Shaping a minibinder against a thioredoxin domain-containing protein

A tryptophan sits in a loop on our target, a thioredoxin domain-containing protein, just ahead of a pair of closely spaced cysteines. Around its broad, flat ring lie nonpolar side chains and stretches of open backbone, and this is the site our 72-residue minibinder faces. All the structures and binding outcomes here are computed predictions, and none comes from an experiment.

Here is the target: MKYLVTAVMLMLFVSCKDSAKENTFKEVDFSQLEHVLNKQDNKTYVVNFWATWCAPCVKELPYFEKLNKDYKDKNVEVILVSLDFPKHFDTKLKTFVKENQLQSQLYALNDMDSNTWIPKVDKDWSGAIPATLIFNSKKRAFYEQPFEYNQLQDTLNQFLN

And here is the starting binder: LTEAELEEFRELFERLVRTGAYLGDDYDEEFNREAREHATGRVLVRAYYRLMELADKDNGEDPYEYYRRHFQ

Predicted complex (target, then binder):
């Protein structure tokens, strides 16, 4: 009766790590989105236009997620607006949001009349993504460019001072 | 698609790939990796929507499969 070995006690140390909360997107038309883009409150909004089919957009998404987390106490809100094709909302977009654990506020724009709504976002926007709108009650600017995190951070800081 | 629309599809597809669009779904992981490596950082939404509209006119086929069948 000397055959029970102490090795069994280590199998109970597997703690479940909490997953990030599953996030969902709200499907909107442009008239609904326009209300979000014209909010008049005390927040600074960083609105990123992206799609799952846009490689440079996907590459920079972690920077926007980090910005949302790191600037929460500075009254900053990041909003991600997907320009995915509407028939892909319940497949590609939903899966992408889950697998990449996106935590920022999410909209999916269901409005195919891009010739009408693109200039309403910014008159000089060519319609290329990635693109970012930053605004608060005092300042509004549109950036048709990709970002590295430090550049995004420096750009946002122009709205906070 | 008309002959003009086929040529439009080809031009849009090739431009979108060069600018960084992922245009394939299931059997094109290699193609999508190449798009990531060659992305120029500016992808036109209007071009993507028009490409998808053209693909839907024929039978809603995946744009990569459509391109492969007609232009390779």

In the starting model, the binder's Gly20 and Tyr22 form backbone hydrogen bonds with the target's Ala55 and Trp53. Its Val43 and Val45 do the same with the target's Ile129 and Gly127, and its third helix runs past the target's Phe85 toward Lys87. Each variant changes the best binder so far, which we call the working design, and is judged against it.

We begin with Gly20→Ile + Asp25→Glu, and the modelled interface deteriorates. The binder loop slips by one residue, so that Thr19 and Ala21 take over the backbone bonds to the target's Ala55 and Trp53, while the binder's Tyr22 loses hold of both. Position 25 also loses its salt bridge to the target's Lys92. Either change could be responsible.

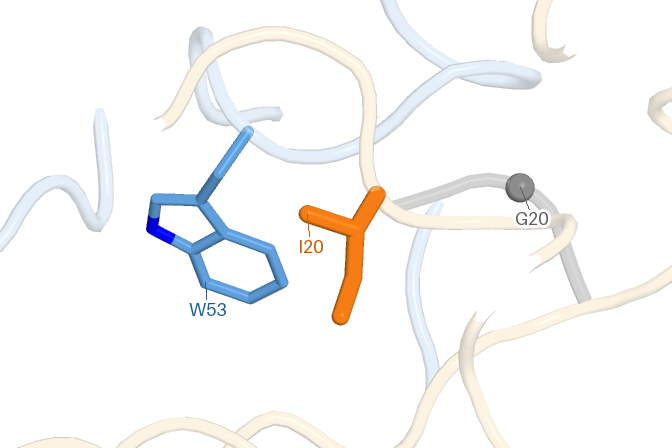
Gly20→Ile beside the target's Trp53, with the old binder laid onto the new pose, the old side chain gray, the new one orange and the target blue. Each close-up shows one of several predicted models, with close polar atoms joined by dashes; the text counts only contacts that most of the models share.

Gly60→Phe is inferior by the score. This loop glycine only grazes the target's Lys87, and the phenylalanine finds no lasting partner, while the binder's Tyr22 comes away from the target's Ala55. The loop may be giving up useful flexibility for a ring it cannot bury.

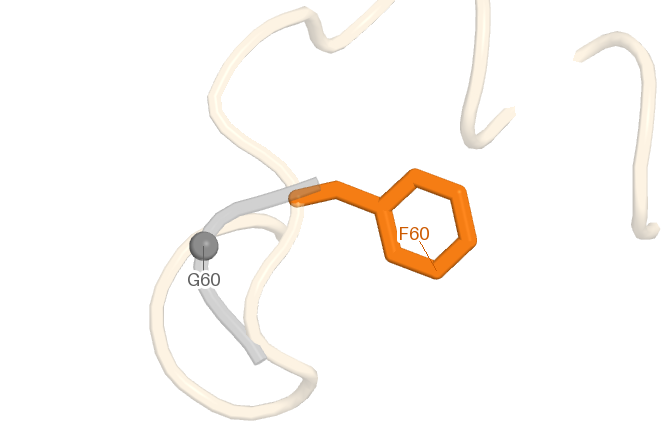
Gly60→Phe, with no target residue near enough to draw.

With Leu44→Ser, the modelled interface improves. Leucine rests against the target's Ala128, whereas serine only brushes it, along with Trp53 and Gly127. Next door, the binder's Val45 gains contact with the target's Trp117, so perhaps a smaller loop residue lets the third helix settle in. We carry Ser44 forward.

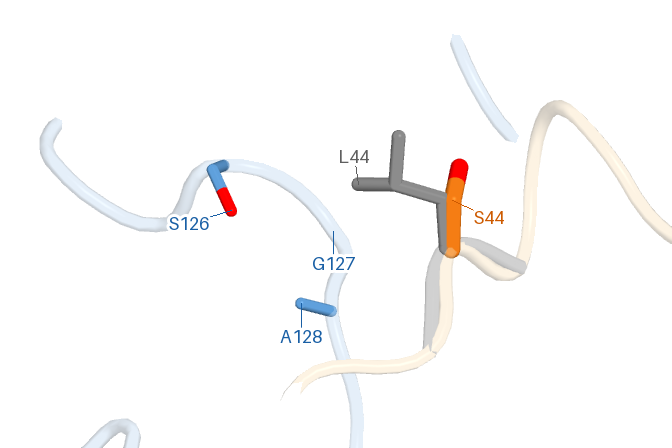
Leu44→Ser with the target's Ser126, Gly127 and Ala128.

Next comes Gly20→Gln + Ala21→Met + Arg42→Lys, which is inferior by the score. Position 20 loses its backbone bond to the target's Ala55, and methionine, like alanine, hardly meets the target's Trp53. Lysine keeps the salt bridge to the target's Glu144 but lacks arginine's hydrogen bond to Ser126. Both lost bonds are plausible costs.

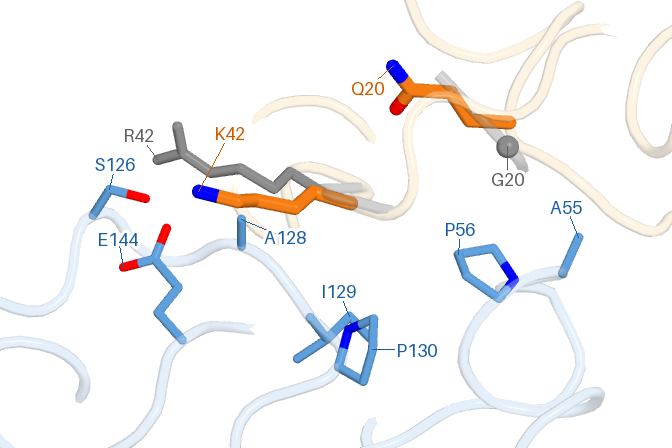
Arg42→Lys and Gly20→Gln, with target residues including Ala55, Ser126 and Glu144.

Arg36→Glu + Asp56→Ser leaves the score essentially level. Position 36, in the second helix, skims the target's Ala55 with either charge. Position 56, in the third, gives up its salt bridge to the target's Lys87 and most of its contact with Phe85, which suggests that these are dispensable. The working design stays as it is.

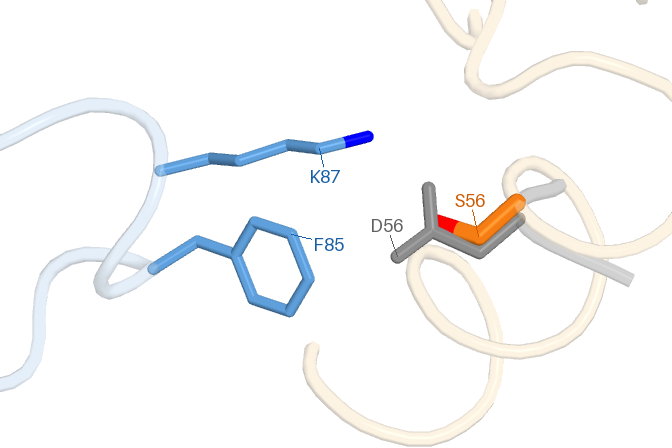
Asp56→Ser with the target's Phe85 and Lys87.

Under Tyr22→Asn + Tyr49→Arg, the modelled interface deteriorates. Asparagine still bonds to and touches the target's Trp53, but no longer reaches Ala55. In the third helix, Tyr49 hydrogen-bonds to the backbone of the target's Leu83 and lies against Met112 and Ser114; arginine bonds instead to the target's Asp111 backbone and lies against Phe85 and Met112. Rigid rings may fit these surfaces better, though we cannot separate the two changes.

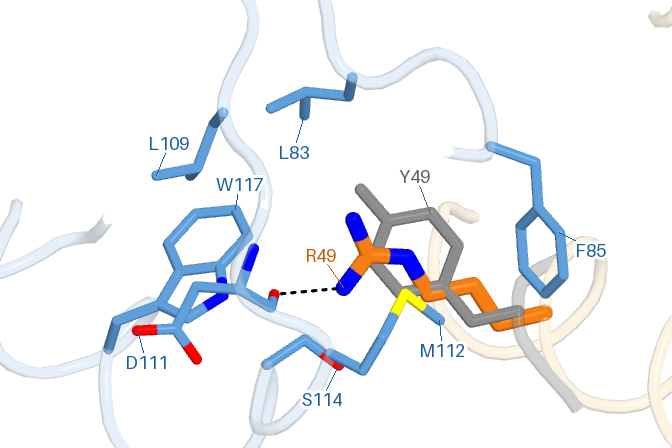
Tyr49→Arg among target residues including Leu83, Phe85, Asp111 and Met112.

The variant Gly20→Ala + Val43→Ile is inferior by the score. Isoleucine reproduces valine's contacts with the target's Trp53, Cys54, Pro56 and Ile129, but binder positions 20 and 22 both lose their backbone bonds. Glycine can adopt backbone shapes that other residues resist, so even a methyl group may disturb this loop.

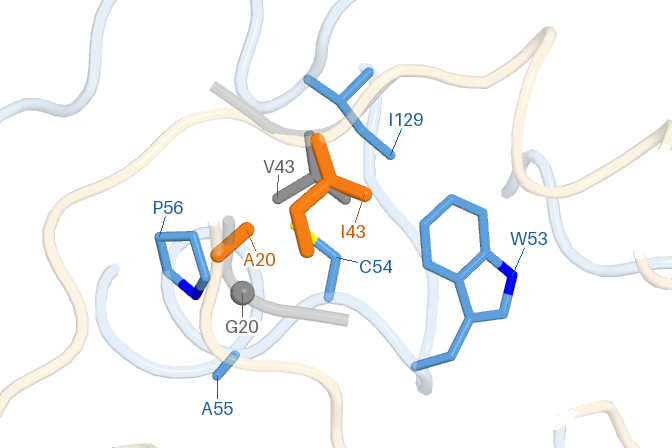
Val43→Ile and Gly20→Ala with the target's Trp53, Cys54, Ala55, Pro56 and Ile129.

The variant Phe31→Ile + His38→Thr is superior by the score. Both positions lie in the second helix, and neither holds a contact with the target before or after, so the contacts do not explain the gain. Both changes join the working design.

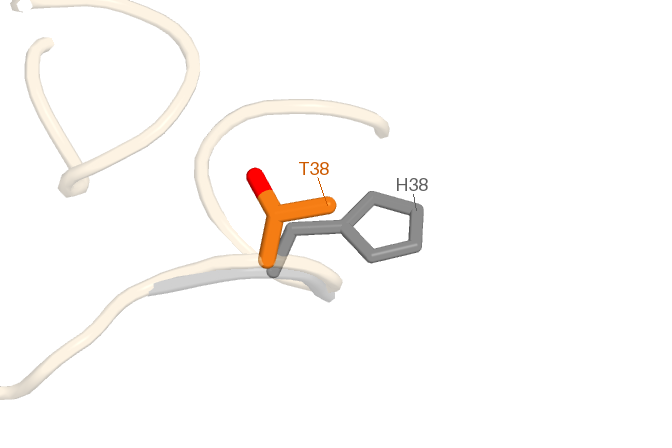
His38→Thr, with no target residue near enough to draw.

Now take Thr40→Gly + Gly41→Pro + Arg42→Thr: the modelled interface improves. Gly40 comes just within reach of the target's Pro56, and Pro41 turns glycine's glancing contacts into packing against the target's Pro146. Thr42 trades arginine's polar links to the target's Ser126 and Glu144 for a seat on Ala128 and Ile129. A close fit to this nonpolar patch seems worth more than the salt bridge, but the credit belongs to the three loop changes together. We keep them all.

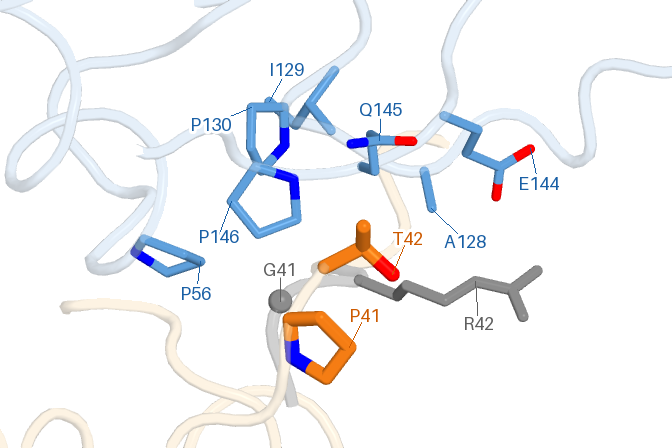
Arg42→Thr and Gly41→Pro, with target residues including Ala128, Ile129, Glu144 and Pro146.

With Met52→Gln, the modelled interface deteriorates. Both side chains reach from the third helix to the target's Phe85, so the contacts alone show no cause. A polar amide is probably a poorer partner for that ring than methionine's greasy, polarizable thioether.

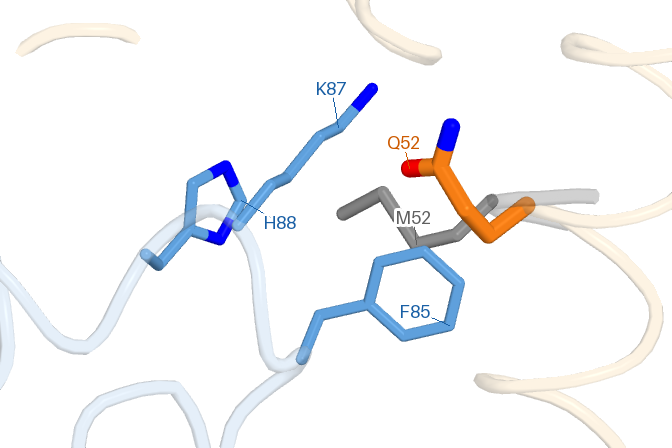
Met52→Gln with the target's Phe85, Lys87 and His88.

Leu6→Arg + Tyr22→Ile + Asp28→Pro is far inferior by the score. Position 6, in the first helix, and position 28, in a loop, have no stable target contact either way. Ile22 scarcely meets the target's Trp53, and the register slips, handing the backbone bonds to the binder's Ala21 and Leu23. The binder's Thr42 and Val43 also lose their packing against the target's Ala128 and Pro56, respectively.

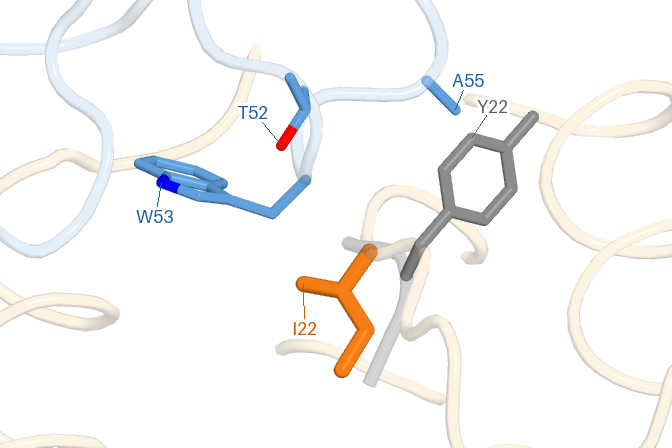
Tyr22→Ile with the target's Thr52, Trp53 and Ala55.

Tyr22→Ile + Tyr48→Ala comes out about even by the score, and is not adopted. Here isoleucine preserves tyrosine's backbone bond and its packing against the target's Trp53 and Ala55. In the third helix, Ala48 still touches the target's Trp53 and adds Phe85, while the binder's Tyr49 gains packing against the target's Leu83 and Phe85. Apparently these two rings can be spared together.

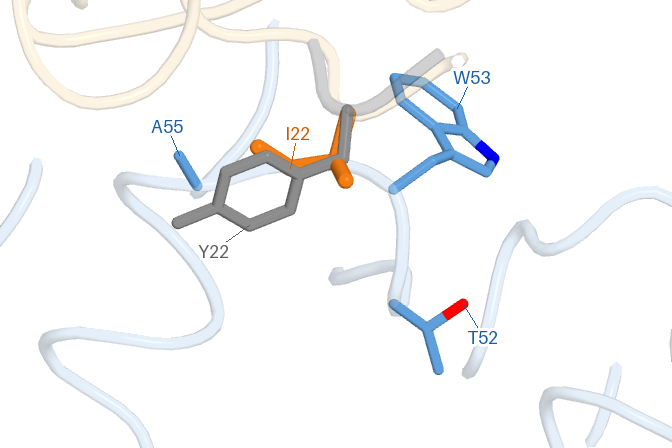
Tyr22→Ile beside the target's Thr52, Trp53 and Ala55.

With Tyr22→Ile + Asp28→Pro, the modelled interface deteriorates sharply. Ile22 keeps its hold on the target's Trp53 and loses only Ala55, and position 28 still has no partner, which hardly accounts for so large a fall. Proline may strain the binder's loop. Evidently a large loss does not require the change at position 6.

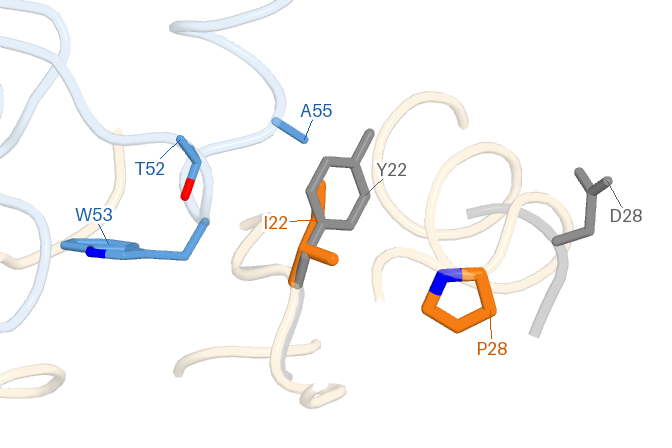
Tyr22→Ile and Asp28→Pro with the target's Thr52, Trp53 and Ala55.

Tyr22→Ile + Asp28→Pro + Tyr48→Ala is inferior by the score. The contacts resemble those of Tyr22→Ile + Tyr48→Ala, except that Ile22 misses the target's Ala55. Since that pair is neutral, the comparison points to Pro28 as harmful in this setting. Ala48 seems to soften the damage, perhaps by letting the third helix sit closer to the target's Phe85.

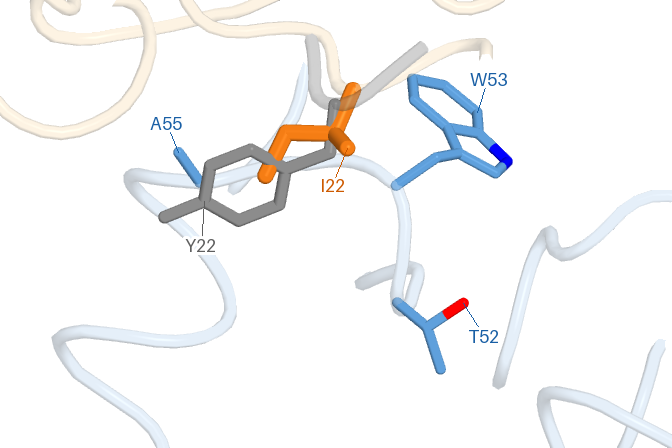
Tyr22→Ile near the target's Thr52, Trp53 and Ala55.

For Tyr48→Val + Met52→Val + Asp56→Glu, the modelled interface deteriorates. These positions keep their respective target partners, Trp53, Phe85 and Lys87, and the valines even add contacts, although the binder's Val45 leaves the target's Trp53. Valine branches close to the backbone and is a poor helix former, so two more may unsettle the third helix.

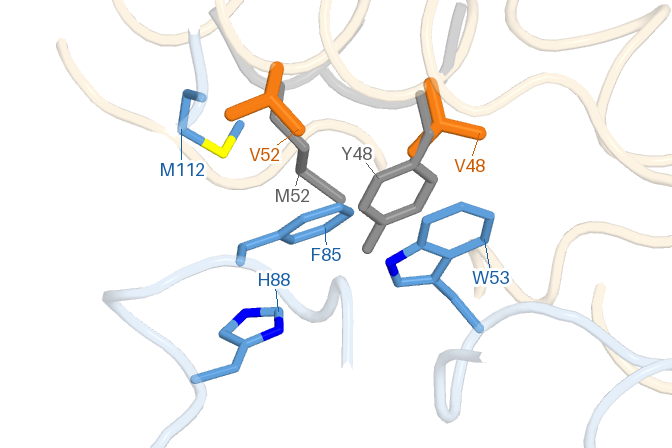
Tyr48→Val and Met52→Val with the target's Trp53, Phe85, His88 and Met112.

Pro41→Gly + Thr42→Arg + Ser44→Pro is inferior by the score. Arginine recovers the salt bridge to the target's Glu144, but positions 41 and 42 surrender their packing against the target's Pro146, Ala128 and Ile129. Pro44, like serine, makes only faint contact. This again suggests that packing matters more than charge here, though the new proline could share the blame.

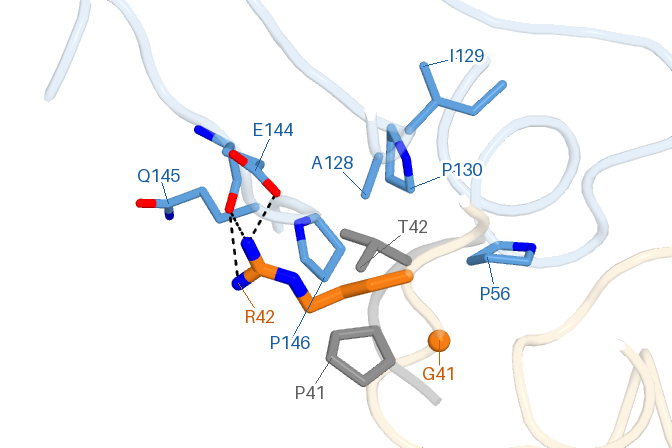
Thr42→Arg and Pro41→Gly, with target residues including Ala128, Ile129, Glu144 and Pro146.

The best design overall therefore carries Phe31→Ile + His38→Thr + Thr40→Gly + Gly41→Pro + Arg42→Thr + Leu44→Ser. It is far superior to the start by the score, and its interface is predicted with confidence.

Here is its sequence: LTEAELEEFRELFERLVRTGAYLGDDYDEEINREARETAGPTVSVRAYYRLMELADKDNGEDPYEYYRRHFQ

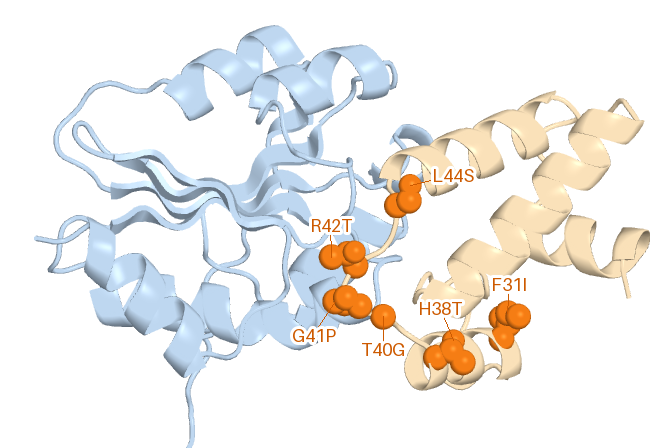
The whole final complex, with the target pale blue, the binder pale orange and the side chains that differ from the start as orange spheres.

So what does this target want? The predictions favor a binder that surrounds the target's Trp53 and pairs with its open backbone through binder positions 20, 22, 43 and 45. That means glycine at 20, tyrosine at 22 (or isoleucine when paired with Ala48), and valines at 43 and 45. They favor a compact binder loop of Gly40, Pro41, Thr42 and Ser44 along the patch formed by the target's Ala128, Ile129 and Pro146. In the third helix, the best model has Arg46 hydrogen-bonding to the target's Asn115 and Ser126, an aromatic Tyr49 reaching the target's Leu83 backbone, and a nonpolar Met52 on the target's Phe85.

The predictions disfavor a polar amide at binder position 52, a bulky ring at 60 and, at least alongside Ile22, proline at 28. With less certainty, because these changes come in groups, they also argue against replacing Gly20, adding valines to the third helix, or giving up close packing to gain a salt bridge.